# Redesigning a minibinder for a cation transporter

The target is a cation transporter, represented by this sequence: MQNQYRLGVSKVNLVTRKLKLRLIEPPTLQQAVEEIDQLYGLNSVAFDDNKKMLRLAYDASRIGIEDVEAILTKQGMTIDQGWWNRAKEEHYRFVDQNIKDNAAKEPWSCH

The starting minibinder has this sequence: PSLFELYLQPYRLIGEWFDIAIELEGRESPESDEISRQMREISREVKRINAETDDSPEAIARRKAALRALKPKAQELVARLRAIDAQ

Predicted structure:
Amino acid sequence: MQNQYRLGVSKVNLVTRKLKLRLIEPPTLQQAVEEIDQLYGLNSVAFDDNKKMLRLAYDASRIGIEDVEAILTKQGMTIDQGWWNRAKEEHYRFVDQNIKDNAAKEPWSCH
Amino acid sequence: PSLFELYLQPYRLIGEWFDIAIELEGRESPESDEISRQMREISREVKRINAETDDSPEAIARRKAALRALKPKAQELVARLRAIDAQ
Repeated sequence: MQNQYRLGVSKVNLVTRKLKLRLIEPPTLQQAVEEIDQLYGLNSVAFDDNKKMLRLAYDASRIGIEDVEAILTKQGMTIDQGWWNRAKEEHYRFVDQNIKDNAAKEPWSCH
Repeated sequence: PSLFELYLQPYRLIGEWFDIAIELEGRESPESDEISRQMREISREVKRINAETDDSPEAIARRKAALRALKPKAQELVARLRAIDAQ
């Protein structure tokens, strides 16, 4: 089971992400997790209630951390905005973009 | 391995460092601060290498060698920081 990837997920593009959530309402969290889980290119999403941490794995050629954050914001949740978390999110966006740029080098990419 | 595959290795380790540094917030020490300083230097170096535009075979080989040398340094720093966090 550990080596199975969902449809649209390539191992070479797979990234893991951890987002600490600040404002969490249980019904909106469940709705957000379900919506994130439906993104094409998502491999896994789980919430660690103990640490208030959303754990993600996705194919970065198809999804960016911004797509996940948009769903969270729509559902009324916010990511912890401490200095370290903002720097980490910038790093996530940078890596996502490098993976997208690499995937776009294929001559027939439908990306 | 390609330059892309070699770039990803330290980028993933930098992400791990961020995760641990956030858990250590408020519990910093001179040792953990020094580890983070070195990780920021590695991050800057990887970005500098990634931004190079000379695609000659010699330049690519030099970038690959530099990235291969950075991975174990980043691995060691992350391992040390994890050990501090576990204390």

Every structure and binding effect described here is computed, so read each as a prediction rather than a measurement.

1. Does proline in place of the binder's Arg12 strengthen or weaken the complex? It is predicted to weaken it greatly. Arg12 sits in the first helix and hydrogen-bonds to the backbone of the target's Leu14. With proline there, the binder cannot be placed reliably on the target. Proline cannot donate that bond and tends to disrupt helices, so the damage may extend to the binder's own shape. The starting design remains the incumbent, the best design so far.

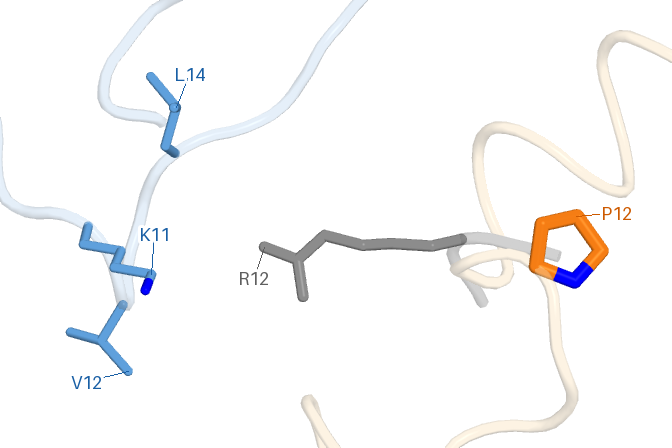
Proline (orange) in place of the binder's Arg12 (gray), laid onto the earlier pose beside the target's Lys11, Val12 and Leu14 (blue). The close-ups each come from a single predicted structure, whose polar contacts are dashed; the text goes by what most predictions agree on, which may be fewer bonds.

2. Does binding get worse or better with leucine in place of the binder's Arg12? Worse, according to the prediction. The hydrogen bond to the target's Leu14 disappears, and leucine finds no lasting contact of its own. Since leucine is comfortable in helices, the result suggests that arginine's reach or polar tip contributes something here. Arg12 stays.

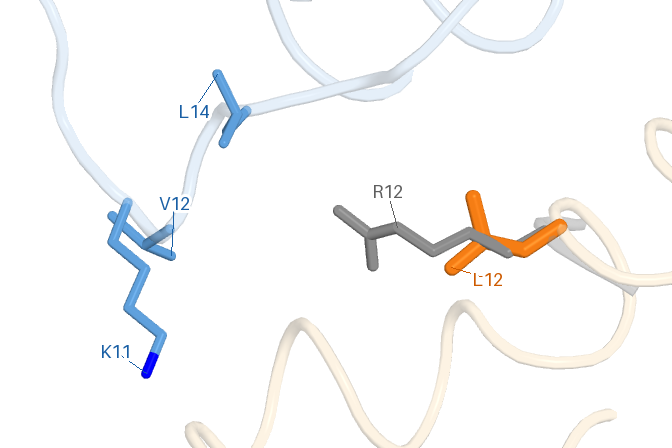
Leucine in place of the binder's Arg12, with the target's Lys11, Val12 and Leu14.

3. Does methionine in place of the binder's Asp19 leave binding intact? No, it severely impairs predicted binding. Asp19, on the first helix, forms a salt bridge with the target's Lys88, whereas the variant has no dependable bound arrangement. Methionine is uncharged, so a likely cause is the loss of a negative partner for that lysine. The incumbent stands.

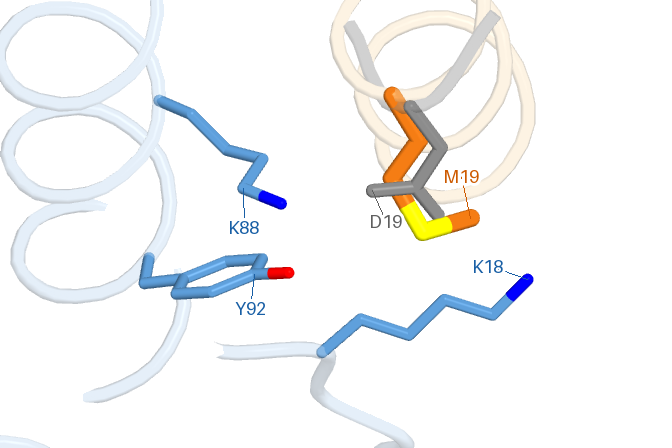
Methionine in place of the binder's Asp19, laid onto the earlier pose near the target's Lys18, Lys88 and Tyr92.

4. Does tryptophan in place of the binder's Phe18 strengthen or weaken the complex? It weakens the modeled complex sharply. From the first helix, Phe18 nestles against the target's Trp84, Ala87, Lys88 and His91. With tryptophan, the binder's position becomes uncertain. Both side chains are aromatic, which suggests that the larger double ring does not fit this space. Phe18 is kept.

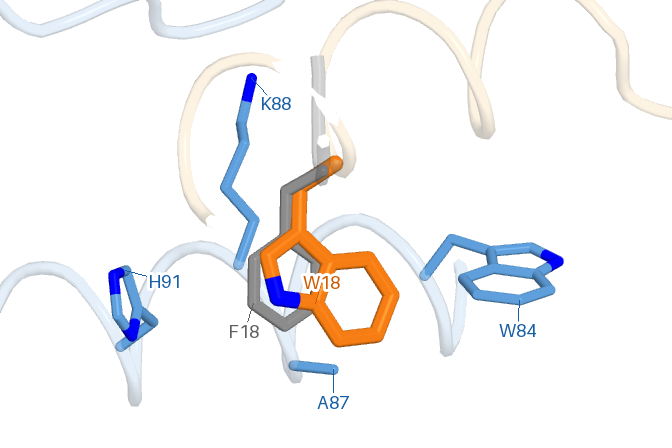
Tryptophan in place of the binder's Phe18, among the target's Trp84, Ala87, Lys88 and His91.

5. Is binding worse or better with methionine in place of the binder's Arg12? Much worse, the prediction says. Methionine gives up the hydrogen bond to the target's Leu14 and only grazes its Val15 and Val95. Elsewhere, the binder's Asp19 and Glu23 come to rest against the target's Lys18 and Lys51, respectively, while the binder's Glu25 leaves the target's Trp84. A long, flexible side chain is apparently not enough to stand in for arginine, and the replacement is dropped.

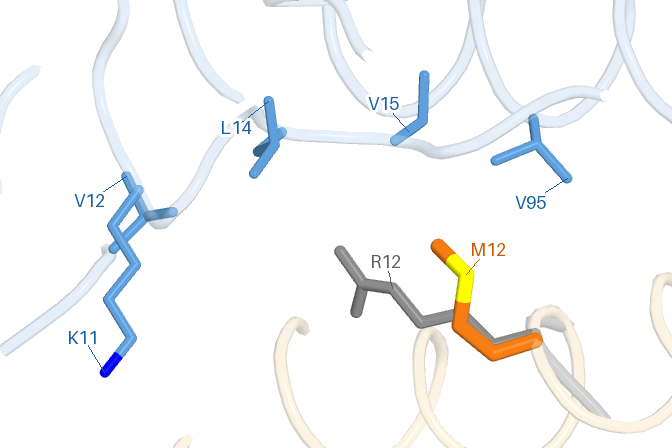
Methionine in place of the binder's Arg12, with the target's Val12, Leu14, Val15 and Val95.

6. Does arginine in place of the binder's Trp17 leave binding intact? No, computed binding suffers badly. Trp17, in the first helix, lies against the target's Trp84, and the arginine variant yields no convincing complex. A flexible, charged side chain is probably a poor substitute for a broad aromatic surface here. The incumbent is unchanged.

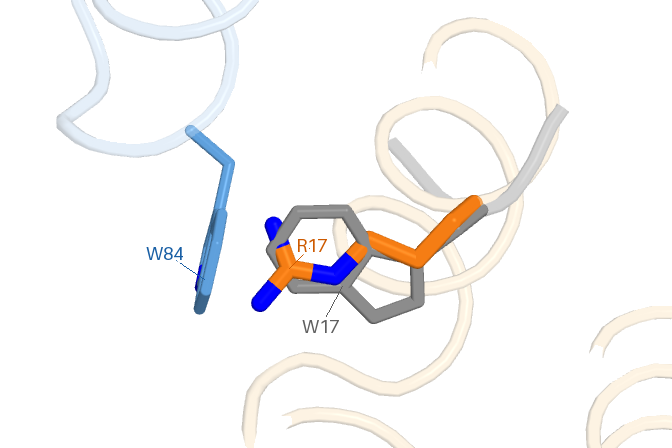
Arginine in place of the binder's Trp17, beside the target's Trp84.

7. Does arginine in place of the binder's Asn50 strengthen or weaken the complex? It is predicted to strengthen it. Asn50, on the second helix, hydrogen-bonds to the target's Asn98. Arginine keeps that bond, packs against the same residue and adds a salt bridge to the target's Asp101, so its length and positive charge plausibly explain the gain. The binder's Tyr11 also picks up packing and a hydrogen bond with the target's Asn98. Meanwhile, the binder's Arg12 loses its bond to the target's Leu14, so that bond alone may not explain the earlier results at position 12. This variant becomes the incumbent.

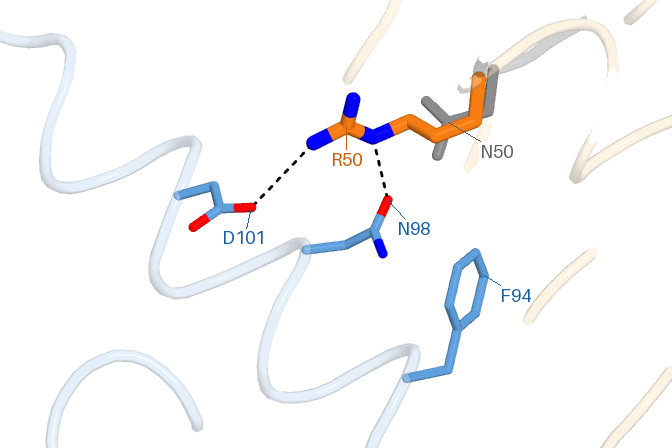
Arginine in place of the binder's Asn50, with the target's Phe94, Asn98 and Asp101.

8. Does binding get worse or better with methionines in place of the binder's Phe4 and Ile14? Far worse, by prediction. Both belong to the first helix, where Phe4 meets the target's Ile99 and Asn102, and Ile14 meets the target's His91. The variant settles into no trustworthy pose. Trading a ring and a branched side chain for flexible ones may loosen the fit, but the trial cannot apportion the loss between them. Neither is kept.

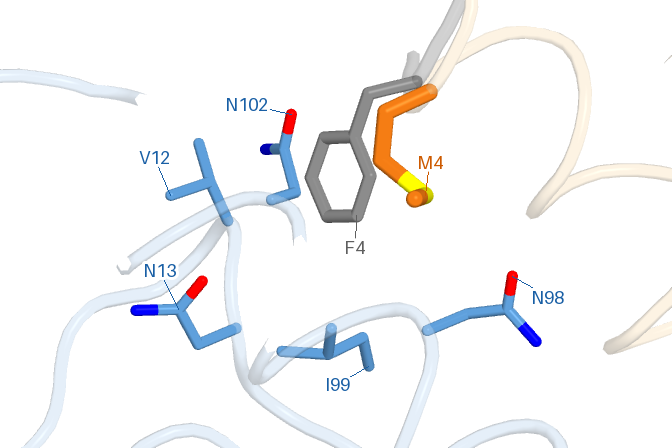
Methionine in place of the binder's Phe4, near the target's Val12, Asn98, Ile99 and Asn102.

9. Do tyrosine in place of the binder's Leu8 and methionine in place of its Phe18 leave binding intact? No, together they impair predicted binding. In the incumbent's first helix, Leu8 only brushes the target's Val12, while tyrosine hydrogen-bonds to the backbone of the target's Leu14. Methionine touches the same target residues as Phe18 did. The binder's Arg50 gains contact with the target's Phe94, and the binder's Ile22 loses contact with the target's Asn85. Methionine may fill the space less well than a ring, though either replacement could be responsible. Both are dropped.

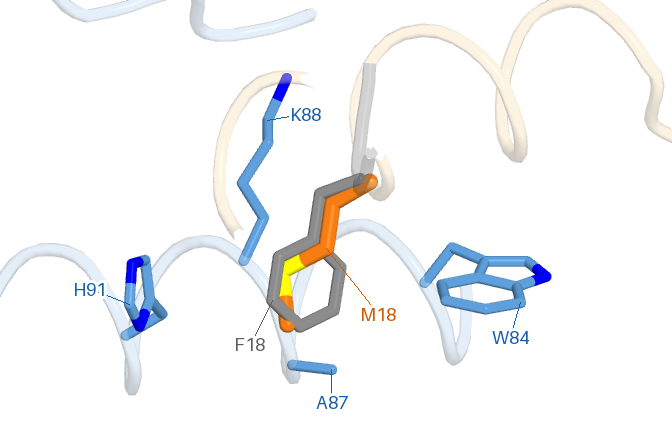
Methionine in place of the binder's Phe18, among the target's Trp84, Ala87, Lys88 and His91.

10. Do alanine in place of the binder's Glu34 and leucine in place of its Asp85 strengthen or weaken the complex? They strengthen the modeled complex. Position 34 is on the second helix and position 85 on the third, and neither holds a contact with the target before or after, so the contacts do not explain the gain. The new residues both favor helices and may steady the binder's fold, but their separate effects are unknown. The pair joins Arg50 in the incumbent.

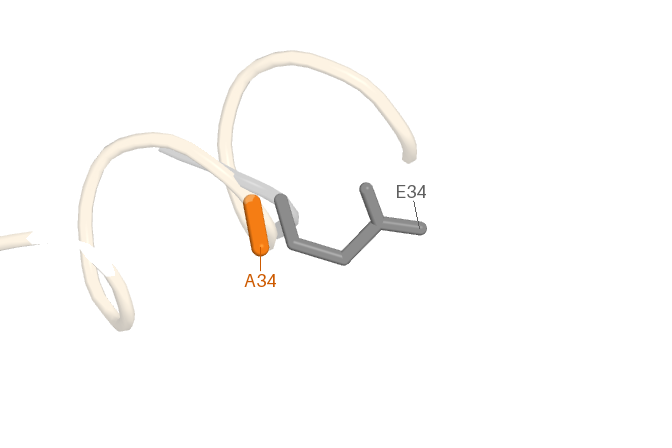
Alanine in place of the binder's Glu34, with no target residue near enough to show.

11. Is binding worse or better with glutamate in place of the binder's Gly15? Better, the prediction indicates. Gly15, in the first helix, makes only glancing contact with the target's His91. Glutamate packs against the target's His91 and Tyr92 and forms a salt bridge with its Arg17. It seems to fill unused space while supplying a complementary charge, and it may also support the helix better than glycine. Glu15 is carried forward.

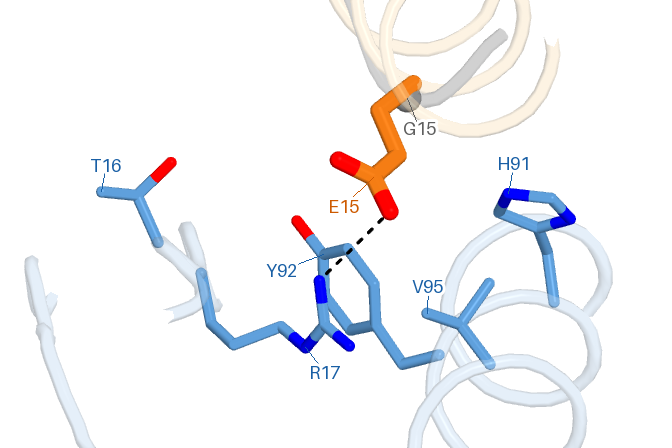
Glutamate in place of the binder's Gly15, with the target's Arg17, His91 and Tyr92.

12. Does asparagine in place of the binder's Tyr7 leave binding intact? Yes, predicted binding is essentially untouched. Either side chain at this first-helix position merely skims the target's Asn98, which the binder's Phe4 now contacts as well. The tyrosine ring appears to add little to the interface. With no clear gain, the incumbent keeps Tyr7.

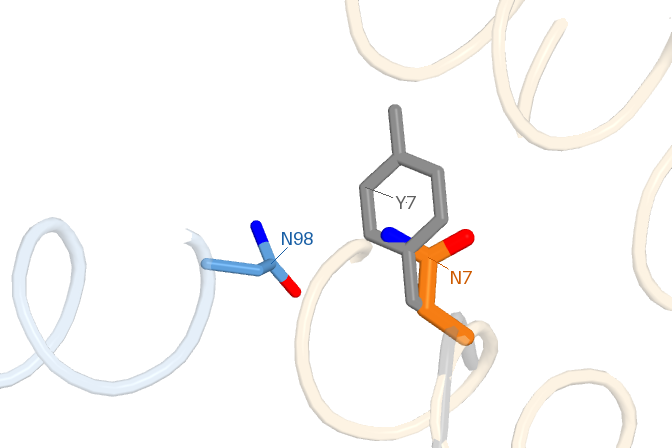
Asparagine in place of the binder's Tyr7, beside the target's Asn98.

13. Do proline in place of the binder's Glu15 and leucine in place of its Arg40 strengthen or weaken the complex? They are predicted to weaken it severely. Glu15 engages the target's Arg17, His91 and Tyr92, while Arg40, on the binder's second helix, lightly touches the target's Trp83 and Trp84. No reliable pose emerges for the variant. Proline is the natural suspect, since it removes the charge and can distort the first helix, but leucine's share is not separated out. The incumbent stands.

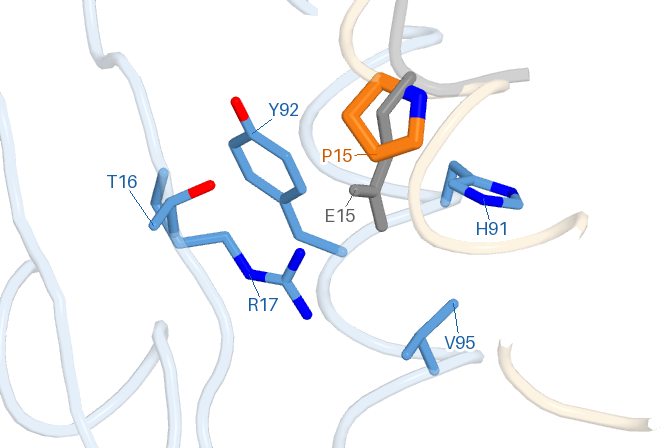
Proline in place of the binder's Glu15, with the target's Arg17, His91 and Tyr92.

14. Does binding get worse or better with leucine in place of the binder's Ile14 and isoleucine in place of its Lys47? Much worse, as computed. Position 14 on the first helix still rests against the target's His91, and position 47 on the second still rests against the target's Phe94, so the contacts leave the loss unexplained. Exact side-chain shape or the lysine's charge could matter, but neither replacement is tested alone. Both are discarded.

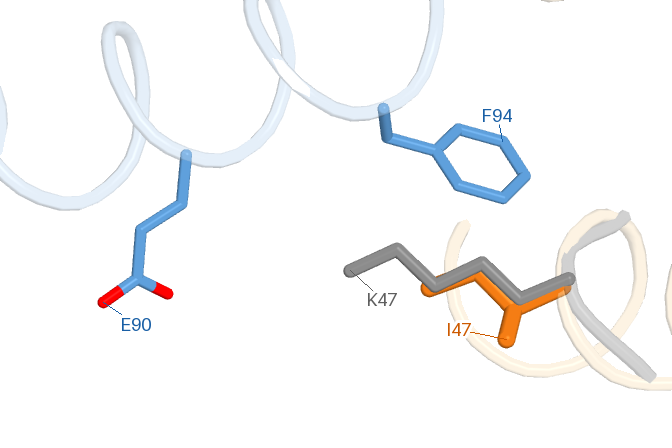
Isoleucine in place of the binder's Lys47, near the target's Glu90 and Phe94.

15. Does lysine in place of the binder's Glu15 leave binding intact? No, it is expected to impair binding greatly. The salt bridge to the target's Arg17 and the packing against its Tyr92 vanish, leaving only a faint touch on its His91. The whole binder shifts: its Phe4 leaves the target's Ile99 and Asn102 for Trp108, its Tyr11 loses a backbone hydrogen bond to the target's His91, and its Glu25 gains a hydrogen bond to the target's Trp84 and a salt bridge to the target's Lys88. Lysine is long and helix-friendly like glutamate, so repulsion from the target's Arg17 is the likely cause. Glu15 stays.

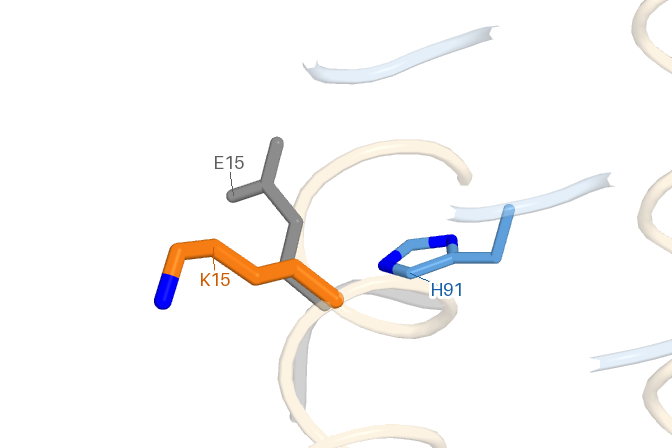
Lysine in place of the binder's Glu15, beside the target's His91, with the old binder laid onto the new pose.

16. Does leucine in place of the binder's Phe4 strengthen or weaken the complex? It does neither to any clear degree in the prediction. Phe4 lies against the target's Ile99 and Asn102. Leucine retains the Asn102 contact, and the binder's Leu8, a helical turn away, takes up Ile99, which may compensate for the smaller side chain. The incumbent keeps Phe4.

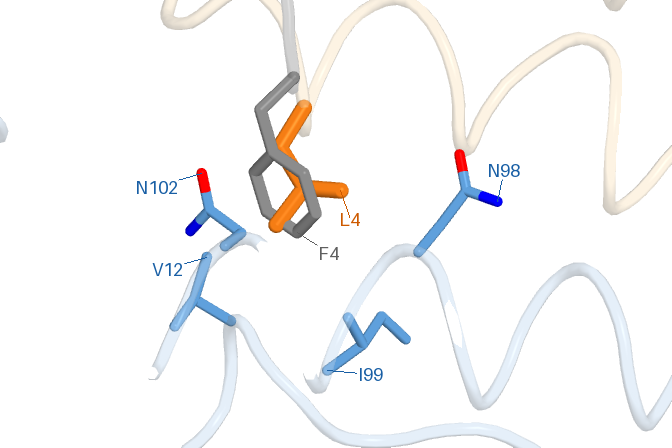
Leucine in place of the binder's Phe4, near the target's Val12, Asn98, Ile99 and Asn102.

The best design overall carries glutamate in place of Gly15, alanine in place of Glu34, arginine in place of Asn50 and leucine in place of Asp85. It is predicted to bind far better than the starting design, and its interface is modeled with confidence.

Its sequence is: PSLFELYLQPYRLIEEWFDIAIELEGRESPESDAISRQMREISREVKRIRAETDDSPEAIARRKAALRALKPKAQELVARLRAILAQ

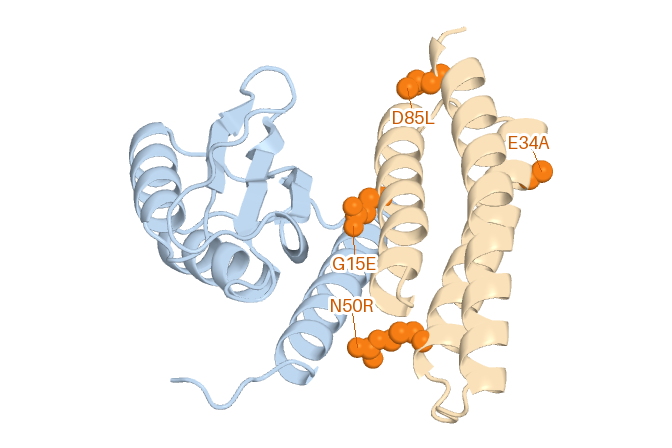
The whole final complex, with the target in pale blue, the binder in pale orange and the side chains that differ from the start as orange spheres.

The predictions favor a binder whose first helix lays aromatic and other nonpolar side chains along the target's helical stretch from Trp84 to Asn102. The binder's Trp17, Phe18, Ala21 and Ile22 gather around the target's Trp84, and its Tyr11, Ile14 and Phe18 meet the target's His91. Tryptophan is favored over arginine at binder position 17, and phenylalanine over tryptophan at 18. There is more freedom near the start of the helix, where position 4 accepts leucine and position 7 accepts asparagine.

Around that packing, the predictions favor complementary charges: glutamate at binder position 15 for the target's Arg17, aspartate at 19 for its Lys18 and Lys88, and arginine at 50 for its Asp101, with a hydrogen bond to its Asn98. Arginine also fares best among the residues tried at binder position 12, and the binder's Ala34 and Leu85 help as a pair, although none of these makes a steady contact in the final complex.

The changes to avoid, on these predictions, are proline within the first helix, a positive charge at binder position 15, extra bulk at 18, and nonpolar replacements at 12 or 19. The binder's Ile14 and Lys47 also deserve caution, since every paired replacement involving either fares much worse, even when the same target residues remain in contact.